# Reading the interface between a minibinder and a YmaF family protein

The starting design is a helical minibinder of 68 residues that lays its second and third helices across strands and loops of a YmaF family protein from Bacillaceae. Every structure and effect described here comes from a computer prediction of the interface, not from measurement.

Target sequence: MGFIIGAVKPHHAHLIVAKTSVSHNHFHIINSFTRSVNGNSFDRHFHLFRGVTSYDNKHFHRFYGKTGPAIPLPDGSHYHVFEGETYVNLDEPLKITLGEQEEMDALYPKHNHRFSGKTSDIVGEDPFVNGKSTMNKSSGFK

Starting binder sequence: ESFLEKLEAIKKEAKKTKSVEELQKLLEKLQKLMEEMKDAGSAELVEEFADNLEEVIEIVMKKLKKQQ

Modelled complex:
Amino acid sequence: MGFIIGAVKPHHAHLIVAKTSVSHNHFHIINSFTRSVNGNSFDRHFHLFRGVTSYDNKHFHRFYGKTGPAIPLPDGSHYHVFEGETYVNLDEPLKITLGEQEEMDALYPKHNHRFSGKTSDIVGEDPFVNGKSTMNKSSGFK
Amino acid sequence: ESFLEKLEAIKKEAKKTKSVEELQKLLEKLQKLMEEMKDAGSAELVEEFADNLEEVIEIVMKKLKKQQ
């Protein structure tokens, strides 16, 4: 059993920041939060994530994925490794006439980008390794 | 103003915005707000933010697709 259900439990997420691969002579920035889970550094949980890339070269891409399992850090926190591919630019087909479709394909060739990286450490709380004091660290630090 | 209040303001602006340039600026504001929020430290806040952020992204995407 990886989680306790029915009580208020700490949960956490991670920031994902990555530069995509270069494709069609450009790249995008990925900047997203994972979905949160109630897991710890040792239970091999993963997070789902999705979003859109930065708007560059007159378009953006949708992306989604899941991280690998939690990887412990010496301070009791953890991170995850992630990788994936964006969807093709403009994920849904445009509703256009025949001539407009060919023009859009010529201006905006369909493509996607690869991405990979490591998440940040946790944002939020890990139920077993957070290290909170009675004064809690949120009151004093940025 | 809280992060959720800032996100709600962006959502309202996205719903009424018609121009591609303004929608692009809203996406940039969302990206900056997301970066600032990682220091907020609460999973509940991040989860609420993520739900609202996805809604804003869908609004922006739909409008950008209509203008192409």

On binder helix 2, M34, M37 and K38 gather around target F33, joined by V46 from helix 3. Farther along helix 3, E54 forms salt bridges with target R35 and R50, while binder M61 and L64 rest against target F60. Each variant makes replacements in the working design, meaning the best binder so far, and is compared with it.

## K65->M

Q: Binder K65, near the end of helix 3, lies against target E92. What happens when methionine takes its place?

A: Predicted affinity is higher, and this variant becomes the working design. The binder shifts, and M65 meets target F60 and L90. Methionine offers lysine's reach without the charge, which probably suits these nonpolar loop residues.

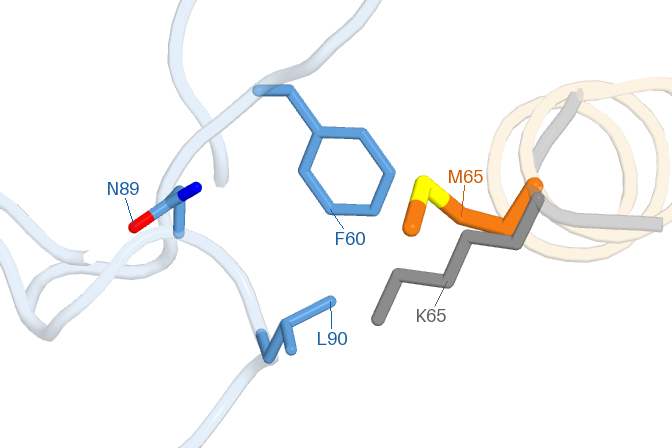
K65->M, with the old side chain in gray, the new one in orange, and target F60, N89 and L90 in blue. Throughout, dashed lines are the polar contacts of just the one model drawn; the discussion ignores those that don't recur across predictions.

## M37->F

Q: In helix 2, binder M37 touches target F33. How does an aromatic ring compare?

A: Predicted affinity is about the same, so M37 stays. The pose adjusts and the new ring also contacts target F33, suggesting that either hydrophobic side chain can do this job.

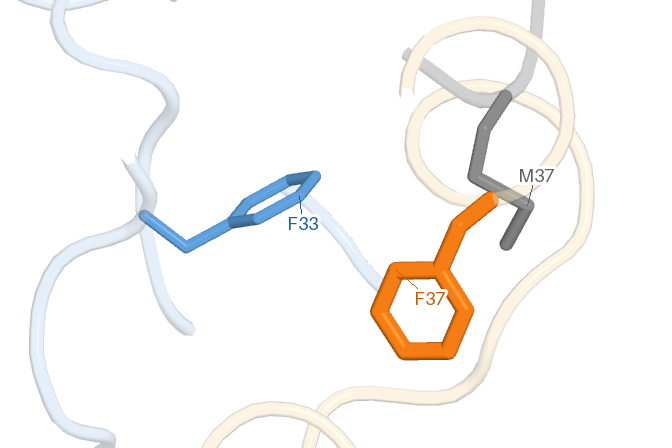
M37->F beside target F33.

## K38->A and E44->D

Q: Binder K38 in helix 2 lies against target L15, F33 and V123, while E44 in helix 3 grazes target K9. What if both are shortened?

A: The variant is a comparable predicted binder and is not kept. In a shifted pose, A38 still reaches target L15 and F33, and D44 forms a salt bridge with target K9. The long lysine may be dispensable, or gains and losses may cancel.

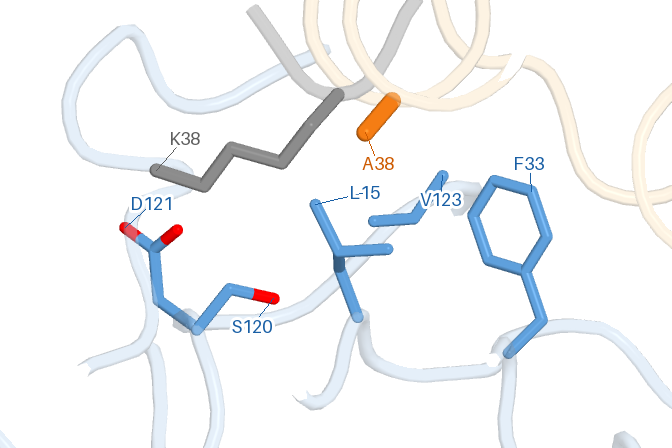
K38->A among target L15, F33 and V123.

## M37->L and M61->V

Q: Binder M37 contacts target F33, and M61 in helix 3 spans target V52 and F60. How do branched side chains fare in their place?

A: Predicted affinity is lower, and both methionines remain. L37 still meets target F33, but V61 reaches only target F60, and the shifted binder loses the contact between its F49 and target F33. Valine's shorter reach is a plausible cause, though neither replacement is tested alone.

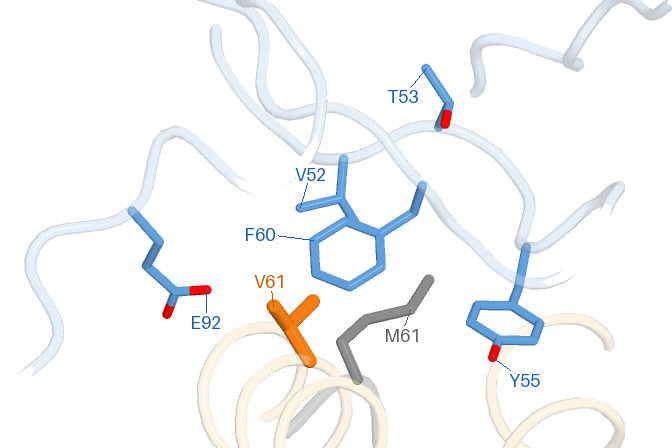
M61->V near target V52, Y55 and F60.

## L27->V and E47->I

Q: Binder L27 in helix 2 brushes target Y55. In helix 3, E47 touches target K9, pairs with target R35 and hydrogen-bonds to target S36. What do valine and isoleucine do here?

A: They make a poorer predicted binder, which is set aside. The pose moves, bringing V27 against target V52 and F60, and I47 against target H11, H12 and G124. This packing may not repay the lost polar bonds, but the smaller residue at 27 or the shift could equally be responsible.

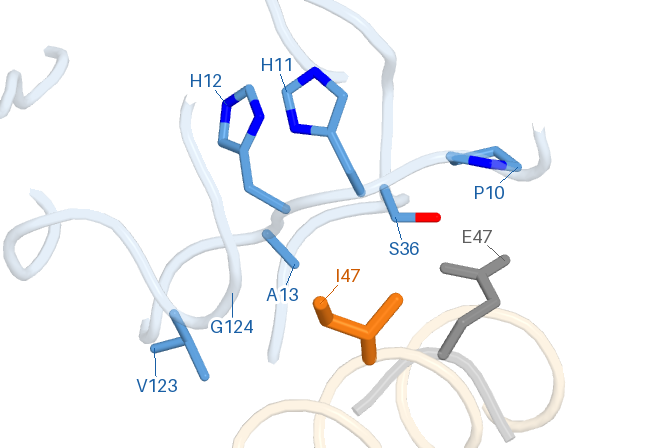
E47->I with target H11, H12, S36 and G124.

## E35->N and G41->N

Q: Binder E35 in helix 2 only skims target L15, and G41, in the following loop, skims target V123 and G124. What is the effect of asparagine at both?

A: Predicted affinity holds roughly steady, and neither replacement is kept. Both asparagines make only glancing contact, which probably explains why they matter little.

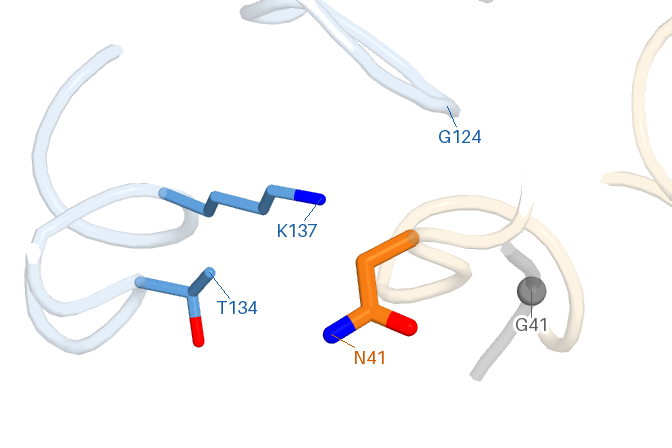
G41->N near target G124, T134 and K137.

## M34->T

Q: From helix 2, binder M34 stretches over target strand residues N31, S32 and F33. What follows from replacing it with threonine?

A: The result is a poorer predicted binder, so M34 stays. No reliable pose emerges from which to read new contacts. Threonine is shorter, more polar and less comfortable in a helix, so it probably cannot cover the strand as methionine does.

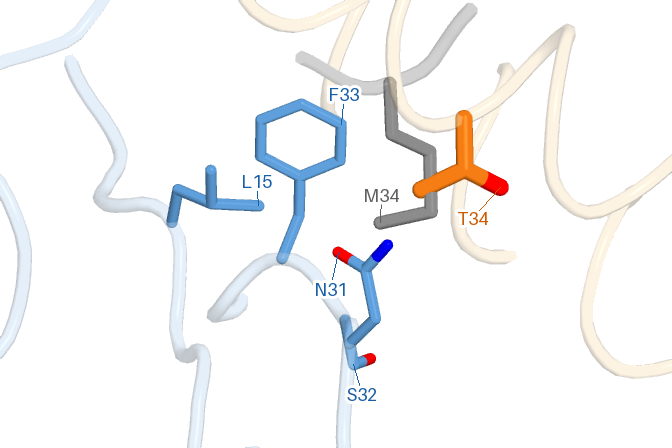
M34->T with target L15, N31, S32 and F33.

## E44->H and F49->L

Q: On helix 3, binder E44 lightly touches target K9, and F49 leans on target F33. How does the design respond to histidine and leucine?

A: Its predicted affinity is lower, and the pair is dropped. The binder's placement becomes uncertain. Losing an aromatic partner for target F33 might contribute, but that cannot be separated from the histidine's effect.

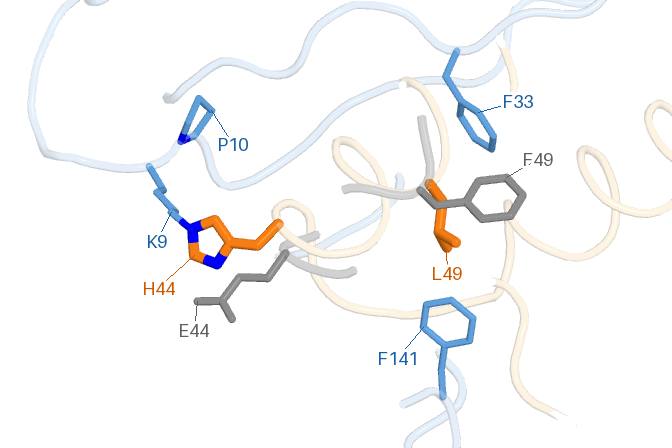
E44->H and F49->L with target K9, P10, F33 and F141.

## S42->A

Q: Binder S42, in the loop between helices 2 and 3, just reaches target G124. What does removing its hydroxyl do?

A: Predicted affinity is lower, with no dependable pose, so serine is retained. Its faint target contact does not explain this. One possibility is that the hydroxyl steadies the start of helix 3, a common role for serine.

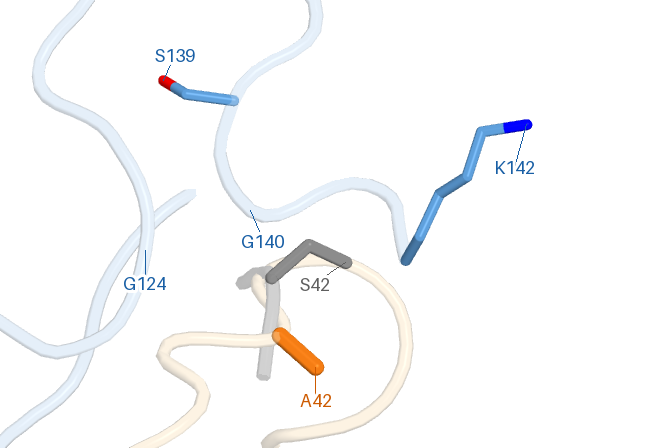
S42->A near target G124, S139, G140 and K142.

## E47->Q

Q: Binder E47 has a salt bridge to target R35 and hydrogen bonds to target S36. What happens with glutamine, similar in shape but uncharged?

A: Predicted affinity is essentially unchanged, and the working design keeps E47. Q47 merely grazes target P10 and S36, so the glutamate's polar bonds seem to add little net benefit. Their loss alone is therefore unlikely to explain the earlier result for L27->V with E47->I.

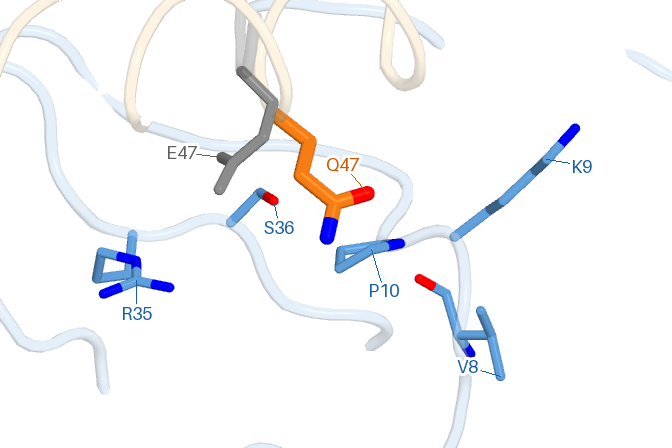
E47->Q with target K9, P10, R35 and S36.

## M34->L and A43->S

Q: Binder M34 covers target N31 through F33, while A43, early in helix 3, brushes target H11, G124 and E125. How do leucine and serine compare?

A: This variant is a far poorer predicted binder and is discarded. Its pose is unresolved. Leucine preserves hydrophobicity, so methionine's flexible, unbranched shape may matter, although serine could also unsettle helix 3.

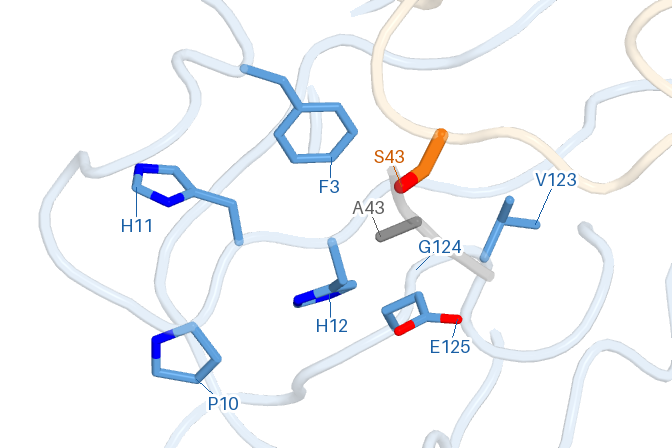
A43->S among target H11, H12, G124 and E125.

## M34->H and D51->S

Q: Binder M34 lies along target N31 through F33, and D51 in helix 3 pairs with target R35. What comes of using histidine and serine?

A: Predicted affinity is much lower, and neither is carried forward. The binder cannot be placed with confidence. A polar ring may fit the methionine's site badly, and serine cannot form a salt bridge, so either could contribute.

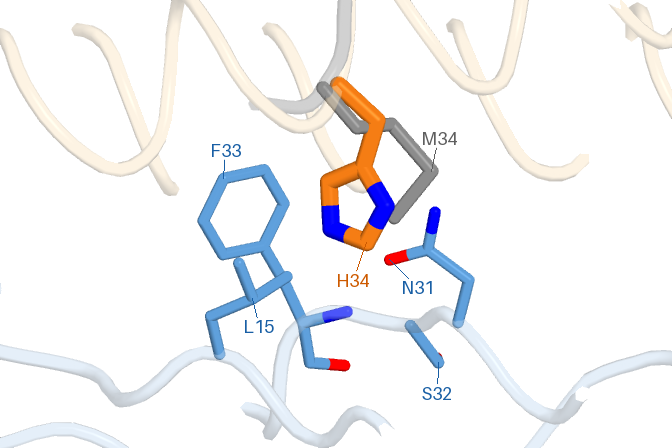
M34->H with target L15, N31, S32 and F33.

## V46->I

Q: Binder V46 in helix 3 sits against target F33 and V123. What difference does an extra carbon make?

A: It gives a better predicted binder, and I46 joins M65 in the working design. Isoleucine keeps both contacts and adds target A13, probably filling the hydrophobic patch more completely. The pose also shifts: binder D51 pairs with target R50 and binder M65 gains target Y55, while binder F49 leaves target F33.

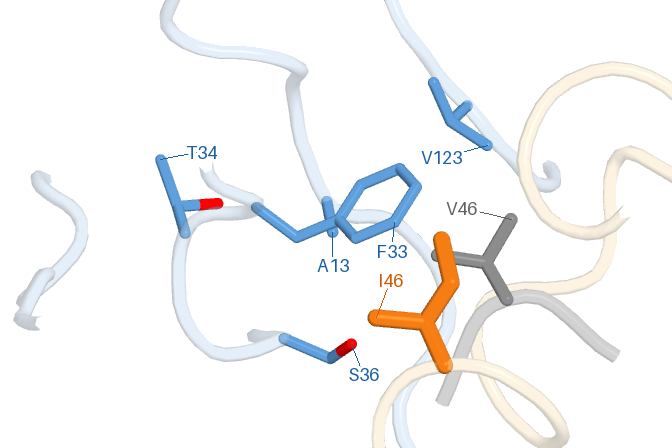
V46->I among target A13, F33 and V123.

## E58->R and L64->F

Q: On helix 3, binder E58 touches target V52 and forms a salt bridge with target R62, while L64 rests on target Y55. What do a reversed charge and an aromatic ring bring?

A: They bring far lower predicted affinity and are not adopted. There is no trustworthy pose. Repulsion between the new arginine and target R62 is a reasonable guess, but crowding by the phenylalanine is also possible.

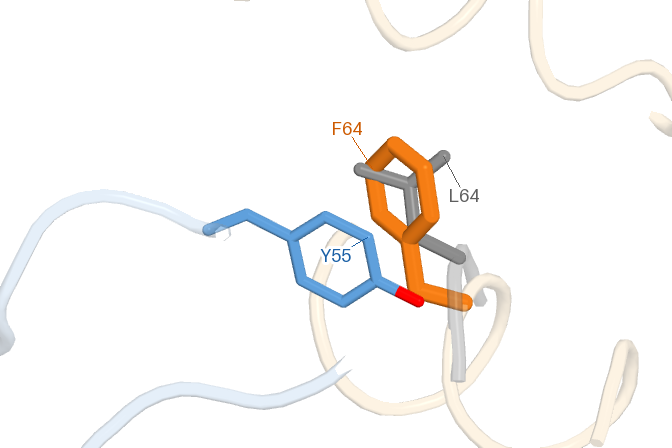
L64->F beside target Y55.

## M34->A

Q: Binder M34 spreads across target N31, S32 and F33. What if it is trimmed to alanine, with nothing else changed?

A: The variant is a much poorer predicted binder, without a well-defined pose, and M34 remains. Since alanine suits helices, the likely cause is lost packing, which also fits the threonine result.

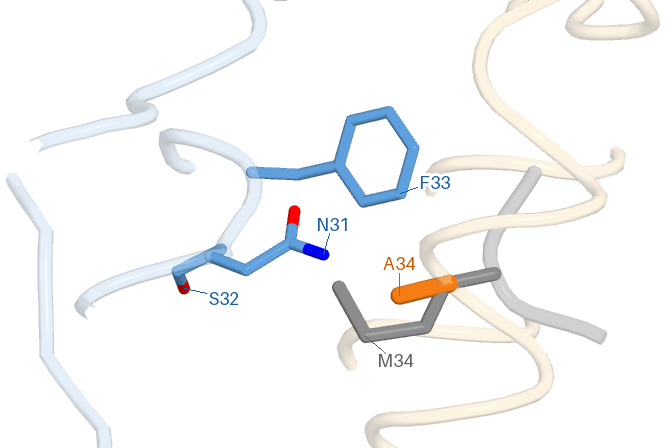
M34->A with target N31, S32 and F33.

## Q31->Y and E54->I

Q: Binder Q31 in helix 2 has no consistent target contact in the working design, and E54 in helix 3 pairs with target R50. What happens when both become more hydrophobic?

A: Predicted affinity is far higher, and both replacements enter the working design. I54 settles against target R50 and G51, while Y31 only brushes target N31, T53 and S54. Isoleucine may suit the arginine's nonpolar stem and the strand surface left open by glycine, but the gain belongs to the pair.

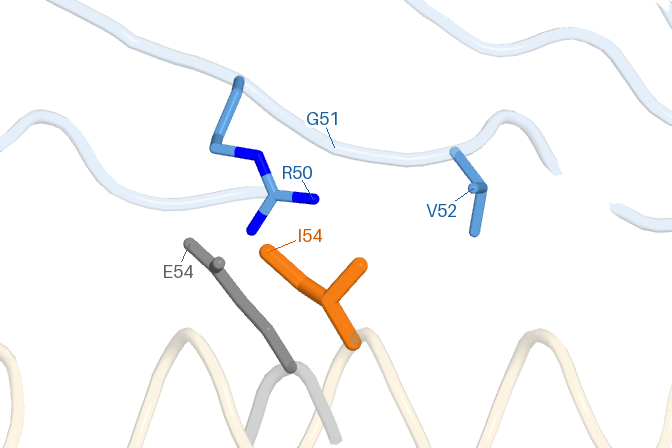
E54->I with target R50, G51 and V52.

## E58->D and Q68->R

Q: Binder E58 contacts target V52 and R62, and the binder's terminal Q68 hydrogen-bonds to target Y55. How do aspartate and arginine fare?

A: They yield a far poorer predicted binder, leaving the working design unchanged. D58 keeps the salt bridge to target R62 but loses target V52, and R68 finds no stable partner. The pose shifts, and binder I46 loses target A13. Preserving the charge at 58 appears insufficient here, though either replacement could drive the loss.

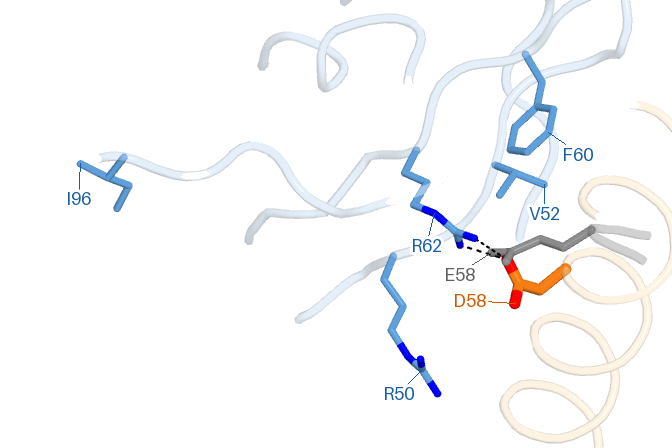
E58->D with target R50, V52, F60 and R62.

## What this target wants from a binder

The best design carries Q31->Y, V46->I, E54->I and K65->M. It is a far better predicted binder than the start, with a confidently modelled interface.

Final binder sequence: ESFLEKLEAIKKEAKKTKSVEELQKLLEKLYKLMEEMKDAGSAELIEEFADNLIEVIEIVMKKLMKQQ

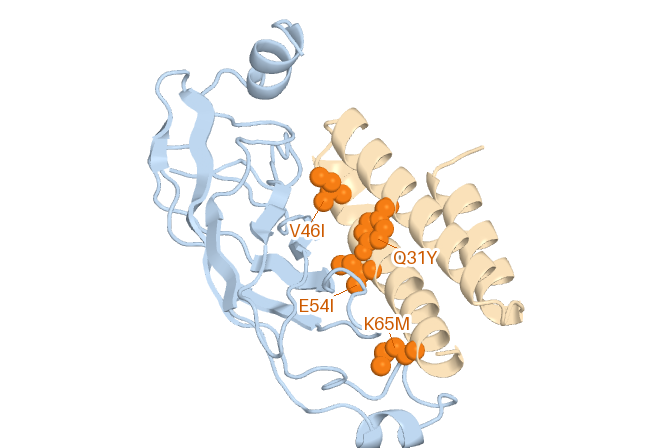
The whole final complex, with the target in pale blue, the binder in pale orange and side chains that differ from the start as orange spheres.

The predictions favor hydrophobic cover of two target patches. Around target F33, they favor methionine at binder position 34 and isoleucine at 46, while 37 accepts methionine or phenylalanine. Around target Y55 and F60, they favor long, flexible, nonpolar side chains: methionine at binder position 65 and, less certainly, at 61.

Between the patches, they favor binder I54 against target R50 and G51, together with binder Y31. Acidic binder residues D51 and E58 face target R50 and R62 and seem worth keeping, though each is replaced only alongside another residue. The charge at binder position 47 appears optional.

The predictions disfavor shortening binder M34 or replacing the loop's S42 with alanine, and they suggest caution about shortening binder M61 or altering the length or charge of binder E58. Above all, they favor side chains with enough reach to fill the nonpolar surface around target F33 and F60.